# Fitting a minibinder to the loops and helices of a GNAT family protein

A protein surface built largely from loops and helices poses a mixed chemical problem. Its nonpolar side chains favor burial, while its charges and exposed backbone groups give up water at a cost unless they find new partners. Such a site on a GNAT family protein from Pseudomonadota was the target for a helical minibinder of 68 residues. All structures, and all judgments of whether a change strengthened, weakened or preserved binding, were computed rather than measured.

Target sequence: MLYDSLPISDHELVELRPIVRSDIDRWYAYLSQPCVFEHTSWDLNSPEDLASHVLPLDGTSPEAMFRLAVSERASGLLVGTIGFHSVWPPDRRAELAYDLAPEIWGKGIGTHLVRLMVKWAHEHAGIARVQATVMPSNARSIAVLRNCGFEYEGLLRSYRVVRGRPGDFGMYSHIAGEP

Starting binder: SDEEEVAAAEQRLKARLREAIANPLDPEDEHFLIVQSRGMEATLAANGGDPDDLEEIRELIDEIAARQ

Structure prediction before any mutation:
């Protein structure tokens, strides 16, 4: 019985597990690399900035479902994260976010996991709309979203402050029932 | 501390679940609460949650789920 409510990866290289505080140092190590953060809204000054993303439970907040660690099967070590934030249950909407360590890029892992999480959100969690906001310069993430059937909806001008400056983000969405 | 943060999260989750038992939500909202609470319990367990608190959380979730 169990955790049939949690998404399970069948990818040969990675599995999904709950993220733990001992993941923070490795998570920070790759997120702080320019090739990872330069096209994202991350603004990290220390590993402690990630602590609130590990234990997102607010007893009064319906917004967070959880963040999962992407764990390399060979080592058990964190090589990415994937999950939802900005969850809005009244409108059955959630925003997908993920990051992967550079050493696992180019292996189709991002596409596989995003597809899995979208399916889980629609079919298990009752989410009608999964959305993602991506800086236009983030070609890698845009390709993953398009490969997973997300549709571009438009540019959100000055949507988030990115390392001290307002930045534009493209809005992408996947609707329940779509392929 | 980490231990205090986890303990506080466990107590907030129990309180939320107990409230939902006493004051049932619409079925769709109740389903989402169950899904969210199971994910939260798994995260707490992975981060050193107290076994007795976790068992109680699971029992509270199951009680709500039995109404589905």
């Amino acid at each position: 019985m169990l955790y049939d409510s949690l998404p399970i990866s069948d990818h040969e290289l990675v599995e999904l597990r709950p993220i733990v505080r001992s993941d923070i140092d490795r998570w920070y190590a790759y997120l702080s690399q320019p090739c990872v953060f330069e096209h994202t809204s991350w603004d990290l000054n220390s590993p402690e900035d990630l602590a609130s993303h590990v234990l997102p439970l607010d007893g009064t907040s319906p917004e967070a479902m959880f963040r999962l660690a992407v764990s390399e099967r060979a080592s058990g070590l964190l090589v990415g994260t994937i999950g939802f934030h900005s969850v809005w249950p009244p409108d059955r909407r959630a925003e997908l976010a993920y990051d992967l360590a550079p050493e696992i890029w180019g292996k189709g892992i991002g596409t596989h996991l995003v597809r899995l999480m979208v399916k889980w959100a629609h079919e298990h969690a009752g989410i009608a709309r999964v959305q993602a906001t991506v800086m236009p310069s983030n070609a890698r993430s845009i390709a993953v979203l398009r490969n997973c059937g997300f549709e571009y909806e438009g540019l959100l001008r000055s949507y988030r402050v990115v390392r001290g400056r307002p930045g534009d983000f493209g809005m992408y969405s996947h609707i329940a029932g779509e392929p | 501390s980490d231990e205090e943060e986890v303990a506080a999260a466990e107590q907030r989750l129990k309180a939320r679940l107990r409230e939902a038992i006493a004051n049932p939500l619409d079925p769709e909202d109740e389903h989402f609460l169950i899904v969210q609470s199971r994910g939260m319990e798994a995260t707490l367990a992975a981060n050193g949650g107290d076994p007795d608190d976790l068992e109680e959380i699971r029992e509270l979730i199951d009680e709500i789920a039995a109404r589905q």

Each mutant carried one swap in the binder, made on the best design so far and compared with it.

## 1. Phenylalanine 32 to tryptophan

Phe32, in the binder's second helix, rested against target Val87, Pro89 and Ile127. With tryptophan, predicted binding came out about equal to that of the starting design, so phenylalanine stayed. The larger ring kept target Val87 and Pro89 and exchanged Ile127 for Ala125, apparently an even trade.

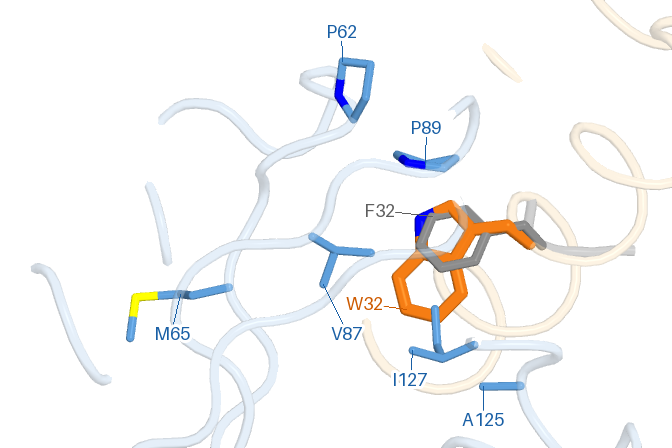
Phenylalanine 32 (gray) to tryptophan (orange), with target Val87, Pro89, Ala125 and Ile127 in blue. Throughout, dashed lines are the polar contacts of just the one model drawn; the text counts only contacts that most of the models share.

## 2. Aspartate 29 to threonine

Binder Asp29, also in helix 2, had no lasting contact with the target. Taken on its own, threonine appeared to favor modelled binding, and it was carried forward. Thr29 only grazed target Pro89 and Pro90, so the benefit may have come from removing a charge beside these nonpolar rings.

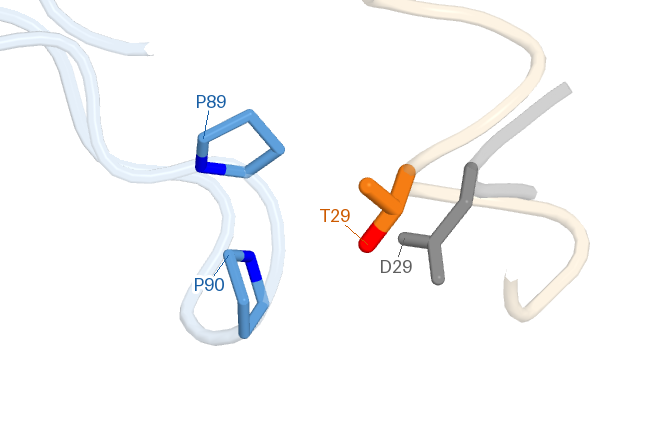
Aspartate 29 to threonine, with target Pro89 and Pro90.

## 3. Asparagine 47 to glycine

In helix 2, binder Asn47 hydrogen-bonded to the backbone of target Ile19 and Arg21 and lay against Val20 and Leu55. With glycine, predicted affinity fell steeply, and the binder could not be placed reliably on the target. Glycine has no side chain to make those bonds, which probably removed an anchor.

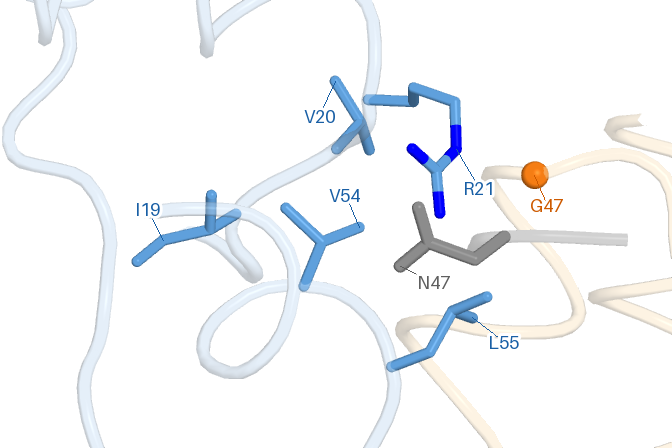
Asparagine 47 to glycine, with target Ile19, Val20, Arg21 and Leu55.

## 4. Valine 35 to arginine

Binder Val35, in helix 2, nestled against target Trp120, His124 and Ala125. My read of the prediction for arginine was a probable large loss in affinity. No trustworthy bound arrangement emerged. A long, charged side chain presumably fitted poorly where a compact, nonpolar one had sat.

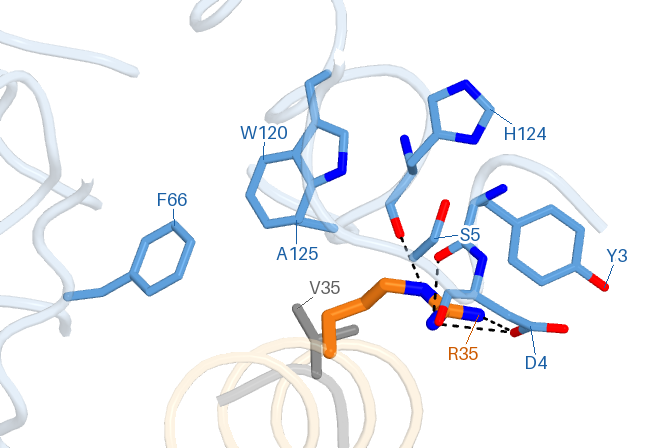
Valine 35 to arginine, with target Trp120, His124 and Ala125.

## 5. Arginine 16 to tryptophan

From helix 1, binder Arg16 touched target Thr60 and hydrogen-bonded to the backbone of Ser61. Computed binding after the swap was worse than that of the best design so far. Trp16 met target Pro62 instead, while binder Arg12 and Met40 lost target Thr60 and Gly59, respectively. The bulky ring may have disturbed the fit along this stretch.

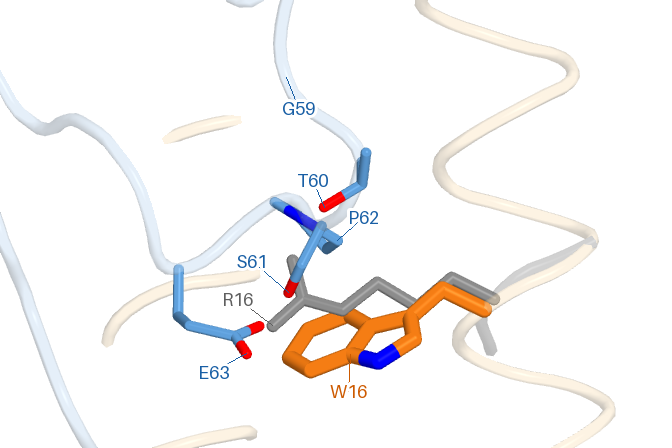
Arginine 16 to tryptophan, with target Thr60, Ser61 and Pro62.

## 6. Asparagine 47 to valine

Valine replaced the binder amide that bonded to the backbone of target Ile19 and Arg21. Predicted binding came out far weaker than for the best design so far, with no dependable placement. Valine is close to asparagine in size, which suggested that filling the space could not replace the hydrogen bonds.

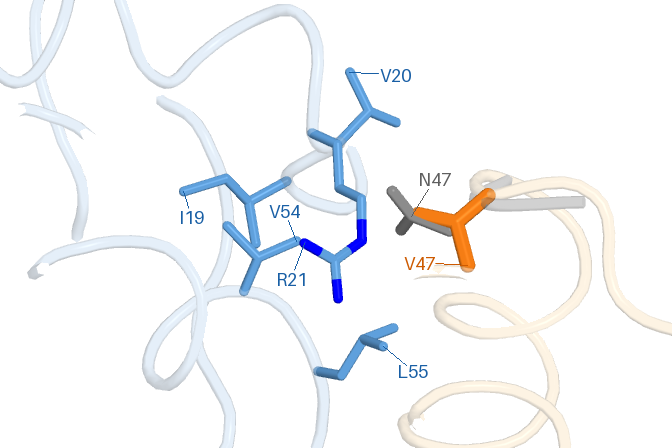
Asparagine 47 to valine, laid onto the earlier design's pose, with target Ile19, Val20 and Arg21.

## 7. Arginine 16 to isoleucine

Isoleucine took the place of binder Arg16 beside target Thr60 and Ser61. Taken alone, the swap appeared to disfavor modelled binding. Ile16 still touched Thr60 but made no bond to Ser61. Binder Arg12 gained packing against target Leu57, while binder Gln36 lost its bond to target Pro62. A stiff, branched side chain may have suited this spot poorly.

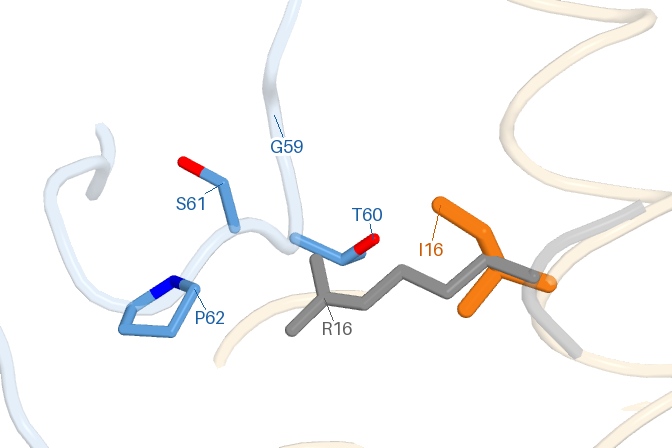
Arginine 16 to isoleucine, with target Thr60, Ser61 and Pro62.

## 8. Arginine 16 to methionine

Binder Arg16, the partner of target Thr60 and Ser61, next became methionine. Predicted affinity stayed about where it was, and arginine was retained. Met16 found no steady partner, and nearby contacts shifted, with binder Arg12 and Met40 now leaning on target Leu57. Arginine's hydrogen bond thus seemed dispensable. What methionine shares with arginine, and tryptophan and isoleucine lack, is a slender, flexible chain.

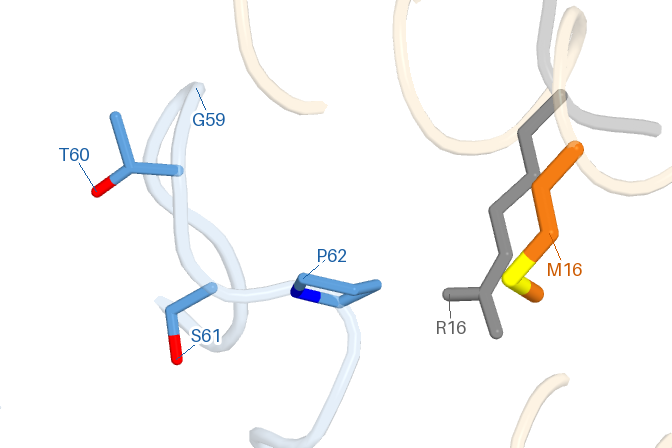
Arginine 16 to methionine, with target Gly59, Thr60 and Ser61.

## 9. Asparagine 47 to isoleucine

Besides bonding to backbone, binder Asn47 touched the nonpolar target residues Val20 and Leu55. I read the prediction for isoleucine as a probable large loss in affinity. The complex had no well-defined arrangement, and extra hydrocarbon apparently could not compensate for the missing amide.

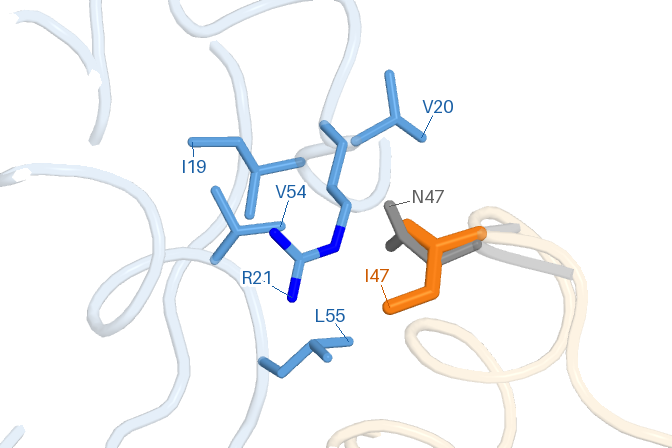
Asparagine 47 to isoleucine, laid onto the earlier design's pose, with target Ile19, Val20, Arg21 and Leu55.

## 10. Phenylalanine 32 to tyrosine

This swap added a hydroxyl to the binder ring lying on target Val87, Pro89 and Ile127. Computed binding was on par with that of the best design so far, which stayed unchanged. Tyr32 kept target Val87 and Pro89 and traded Ile127 for Pro62, while binder Gln36 lost its bonds to target Pro62 and Ala64. Preserving the aromatic ring was probably enough.

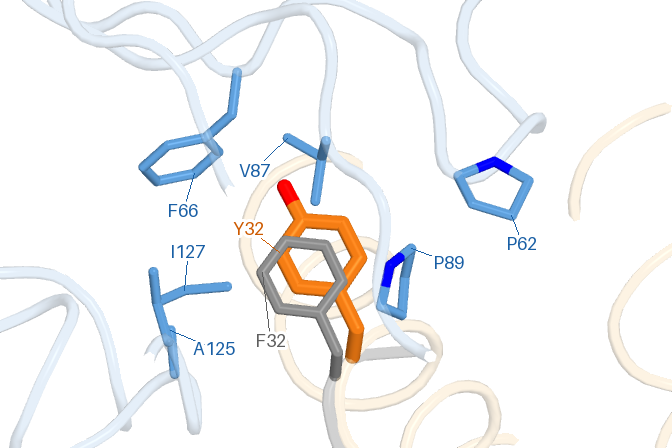
Phenylalanine 32 to tyrosine, with target Pro62, Val87, Pro89 and Ile127.

## 11. Phenylalanine 32 to aspartate

Here a carboxylate replaced the binder ring beside target Val87, Pro89 and Ile127. With aspartate, predicted binding came out far weaker than for the best design so far. No reliable complex was obtained, likely because the swap both removed aromatic packing and brought a charge to a nonpolar patch.

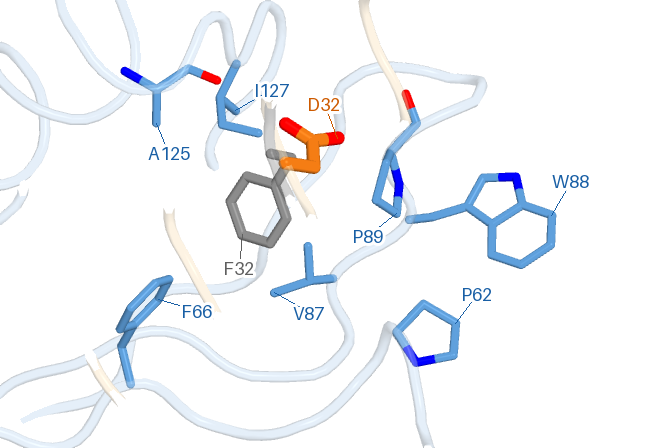
Phenylalanine 32 to aspartate, laid onto the earlier design's pose, with target Val87, Pro89 and Ile127.

## 12. Asparagine 47 to tyrosine

Binder Asn47, bonded to target Ile19 and Arg21, became tyrosine. On its own, this swap appeared to disfavor modelled binding strongly, and it left the binder's position uncertain. Tyrosine can form hydrogen bonds, but its hydroxyl sits at the far end of a large ring and presumably could not mimic the short amide.

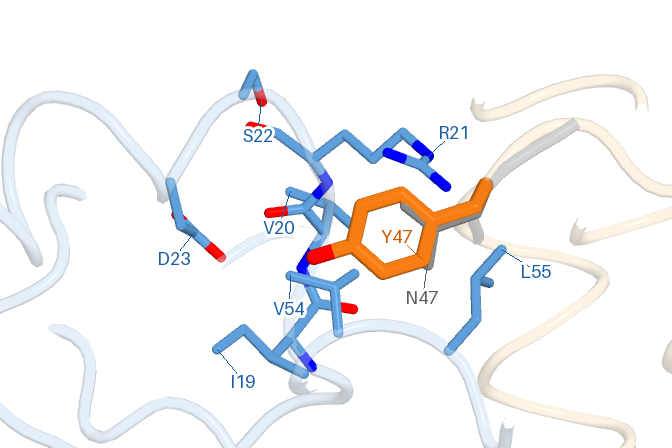
Asparagine 47 to tyrosine, laid onto the earlier design's pose, with target Ile19, Val20 and Arg21.

## 13. Phenylalanine 32 to tryptophan, alongside Thr29

Binder Phe32 still touched target Val87, Pro89 and Ile127 when the first swap was repeated. With tryptophan, predicted affinity rose, and this mutant became the best design so far. Trp32 contacted target Pro62, Phe66, Val87, Pro89 and Ala125. That broader coverage probably outweighed losses elsewhere, including the bond from binder Gln36 to target Pro62.

Only Thr29 distinguished this sequence from mutant 1, so the value of the larger ring seemed to depend on its neighbor one helical turn away.

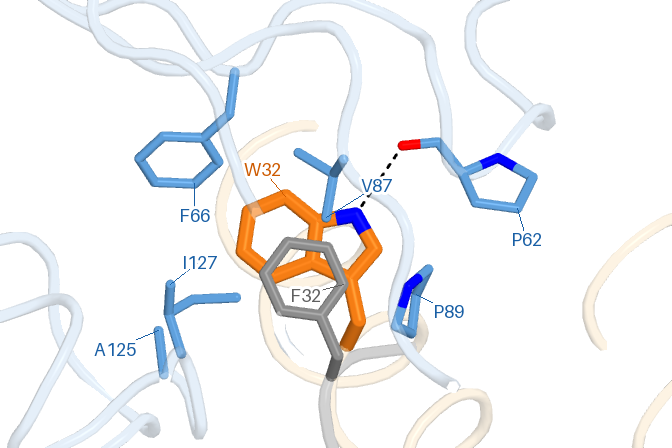
Phenylalanine 32 to tryptophan, with target Pro62, Phe66, Val87, Pro89 and Ala125.

## 14. Valine 6 to tryptophan

Binder Val6, in helix 1, only brushed target Leu55. My read of the modelling was that tryptophan probably cost affinity. Trp6 reached target Arg21, Val54 and Leu55, but binder Asp2 lost its packing and salt bridge with Arg21. The new nonpolar contact may have been worth less than the charge pair it displaced.

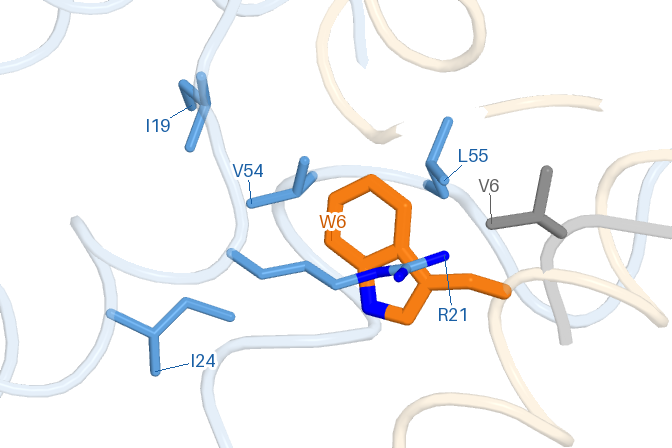
Valine 6 to tryptophan, with target Arg21, Val54 and Leu55.

## 15. Alanine 65 to leucine

Binder Ala65, in helix 3, had no persistent target partner. Predicted binding with leucine was on par with that of the best design so far, and alanine stayed. Leu65 found no partner either, consistent with a position outside the interface.

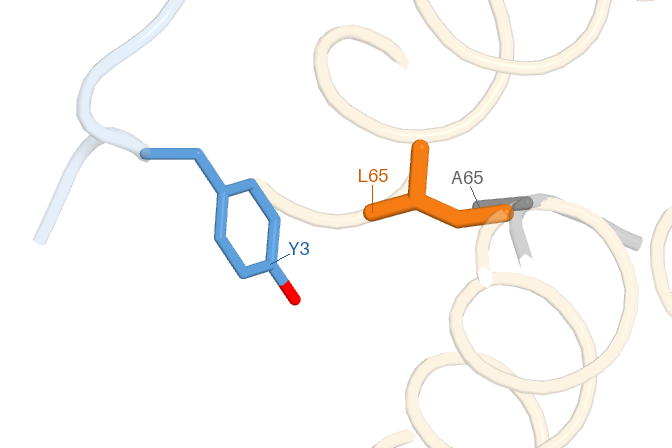
Alanine 65 to leucine, with target Tyr3.

## 16. Glutamine 36 to tryptophan

At this stage binder Gln36, in helix 2, hydrogen-bonded to the backbone of target Ser61. With tryptophan, computed binding came out stronger than for the best design so far, and the swap was kept. Trp36 lay against target Leu57, Pro62, Glu63 and Phe66 and bonded to the backbone of Met65. Binder Ala9 and Leu13 also reached target Leu57, and binder Arg16 left target Thr60 for a salt bridge with Glu63. The indole probably suited this site because it offered both a broad nonpolar face and a hydrogen-bond donor.

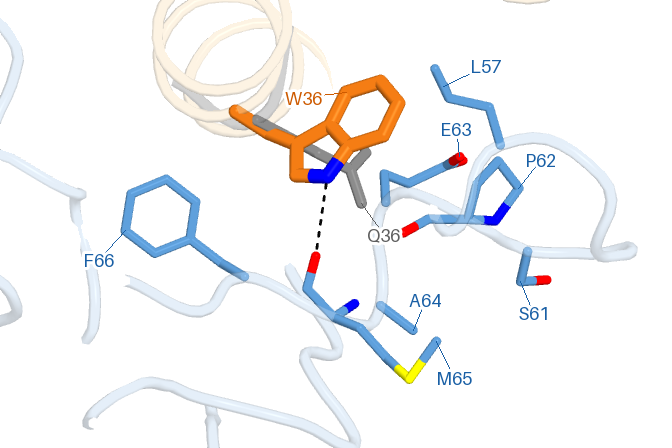
Glutamine 36 to tryptophan, with target Leu57, Pro62, Glu63, Met65 and Phe66.

## 17. Glutamate 28 to asparagine

Binder Glu28, in helix 2, leaned on target Arg92. Taken on its own, asparagine appeared neutral for predicted binding and was not adopted. Asn28 kept that contact and added a bond to the backbone of target Pro90, while binder Leu13 lost target Leu57. These changes may have cancelled out, and the negative charge did not seem essential.

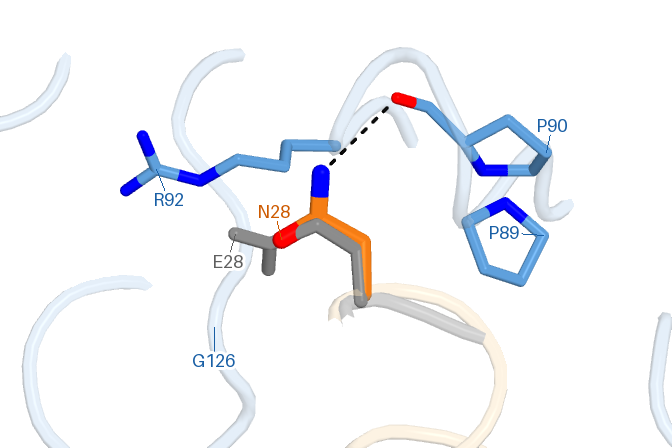
Glutamate 28 to asparagine, with target Pro90 and Arg92.

## 18. Alanine 46 to phenylalanine

Binder Ala46, in helix 2, sat against target Pro18. With phenylalanine, predicted affinity fell sharply. Phe46 touched both Pro18 and Val20 of the target, but binder Arg16 and Trp32 lost their polar links to target Glu63, and binder Leu13 lost target Leu57. The ring may have acted as a wedge, gaining contact locally while loosening the fit farther away.

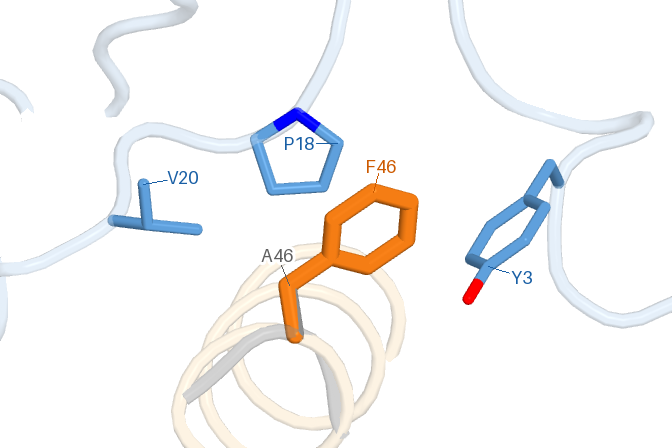
Alanine 46 to phenylalanine, with target Pro18 and Val20.

## The overall best design

Mutant 16 was the best overall, with predicted binding far better than that of the start. It combined aspartate 29 to threonine, phenylalanine 32 to tryptophan and glutamine 36 to tryptophan, and its interface was modelled with confidence.

Final binder: SDEEEVAAAEQRLKARLREAIANPLDPETEHWLIVWSRGMEATLAANGGDPDDLEEIRELIDEIAARQ

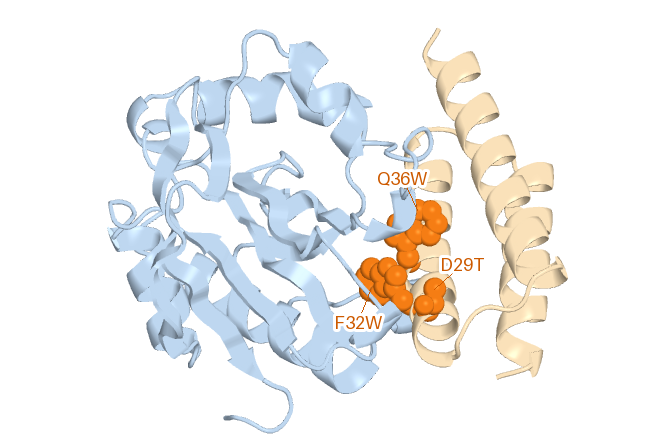
The whole final complex, with the target pale blue, the binder pale orange and the side chains that differ from the start as orange spheres.

## What this target wants from a binder

The predictions favored an interface carried mainly by binder helix 2. Position 47 called for asparagine, whose amide paired with the backbone of target Ile19 and Arg21. Position 32 called for an aromatic ring over target Val87 and Pro89, preferably tryptophan once threonine occupied position 29. Tryptophan at 36 joined nonpolar packing to a backbone hydrogen bond, while compact valine at 35 and alanine at 46 suited their spots, although each faced only one alternative.

Along helix 1, the predictions favored a flexible arginine or methionine at 16, and valine over tryptophan at 6, which left binder Asp2 paired with target Arg21. They argued most strongly against replacing Asn47, putting aspartate at 32 or arginine at 35, and placing a bulky ring at 46.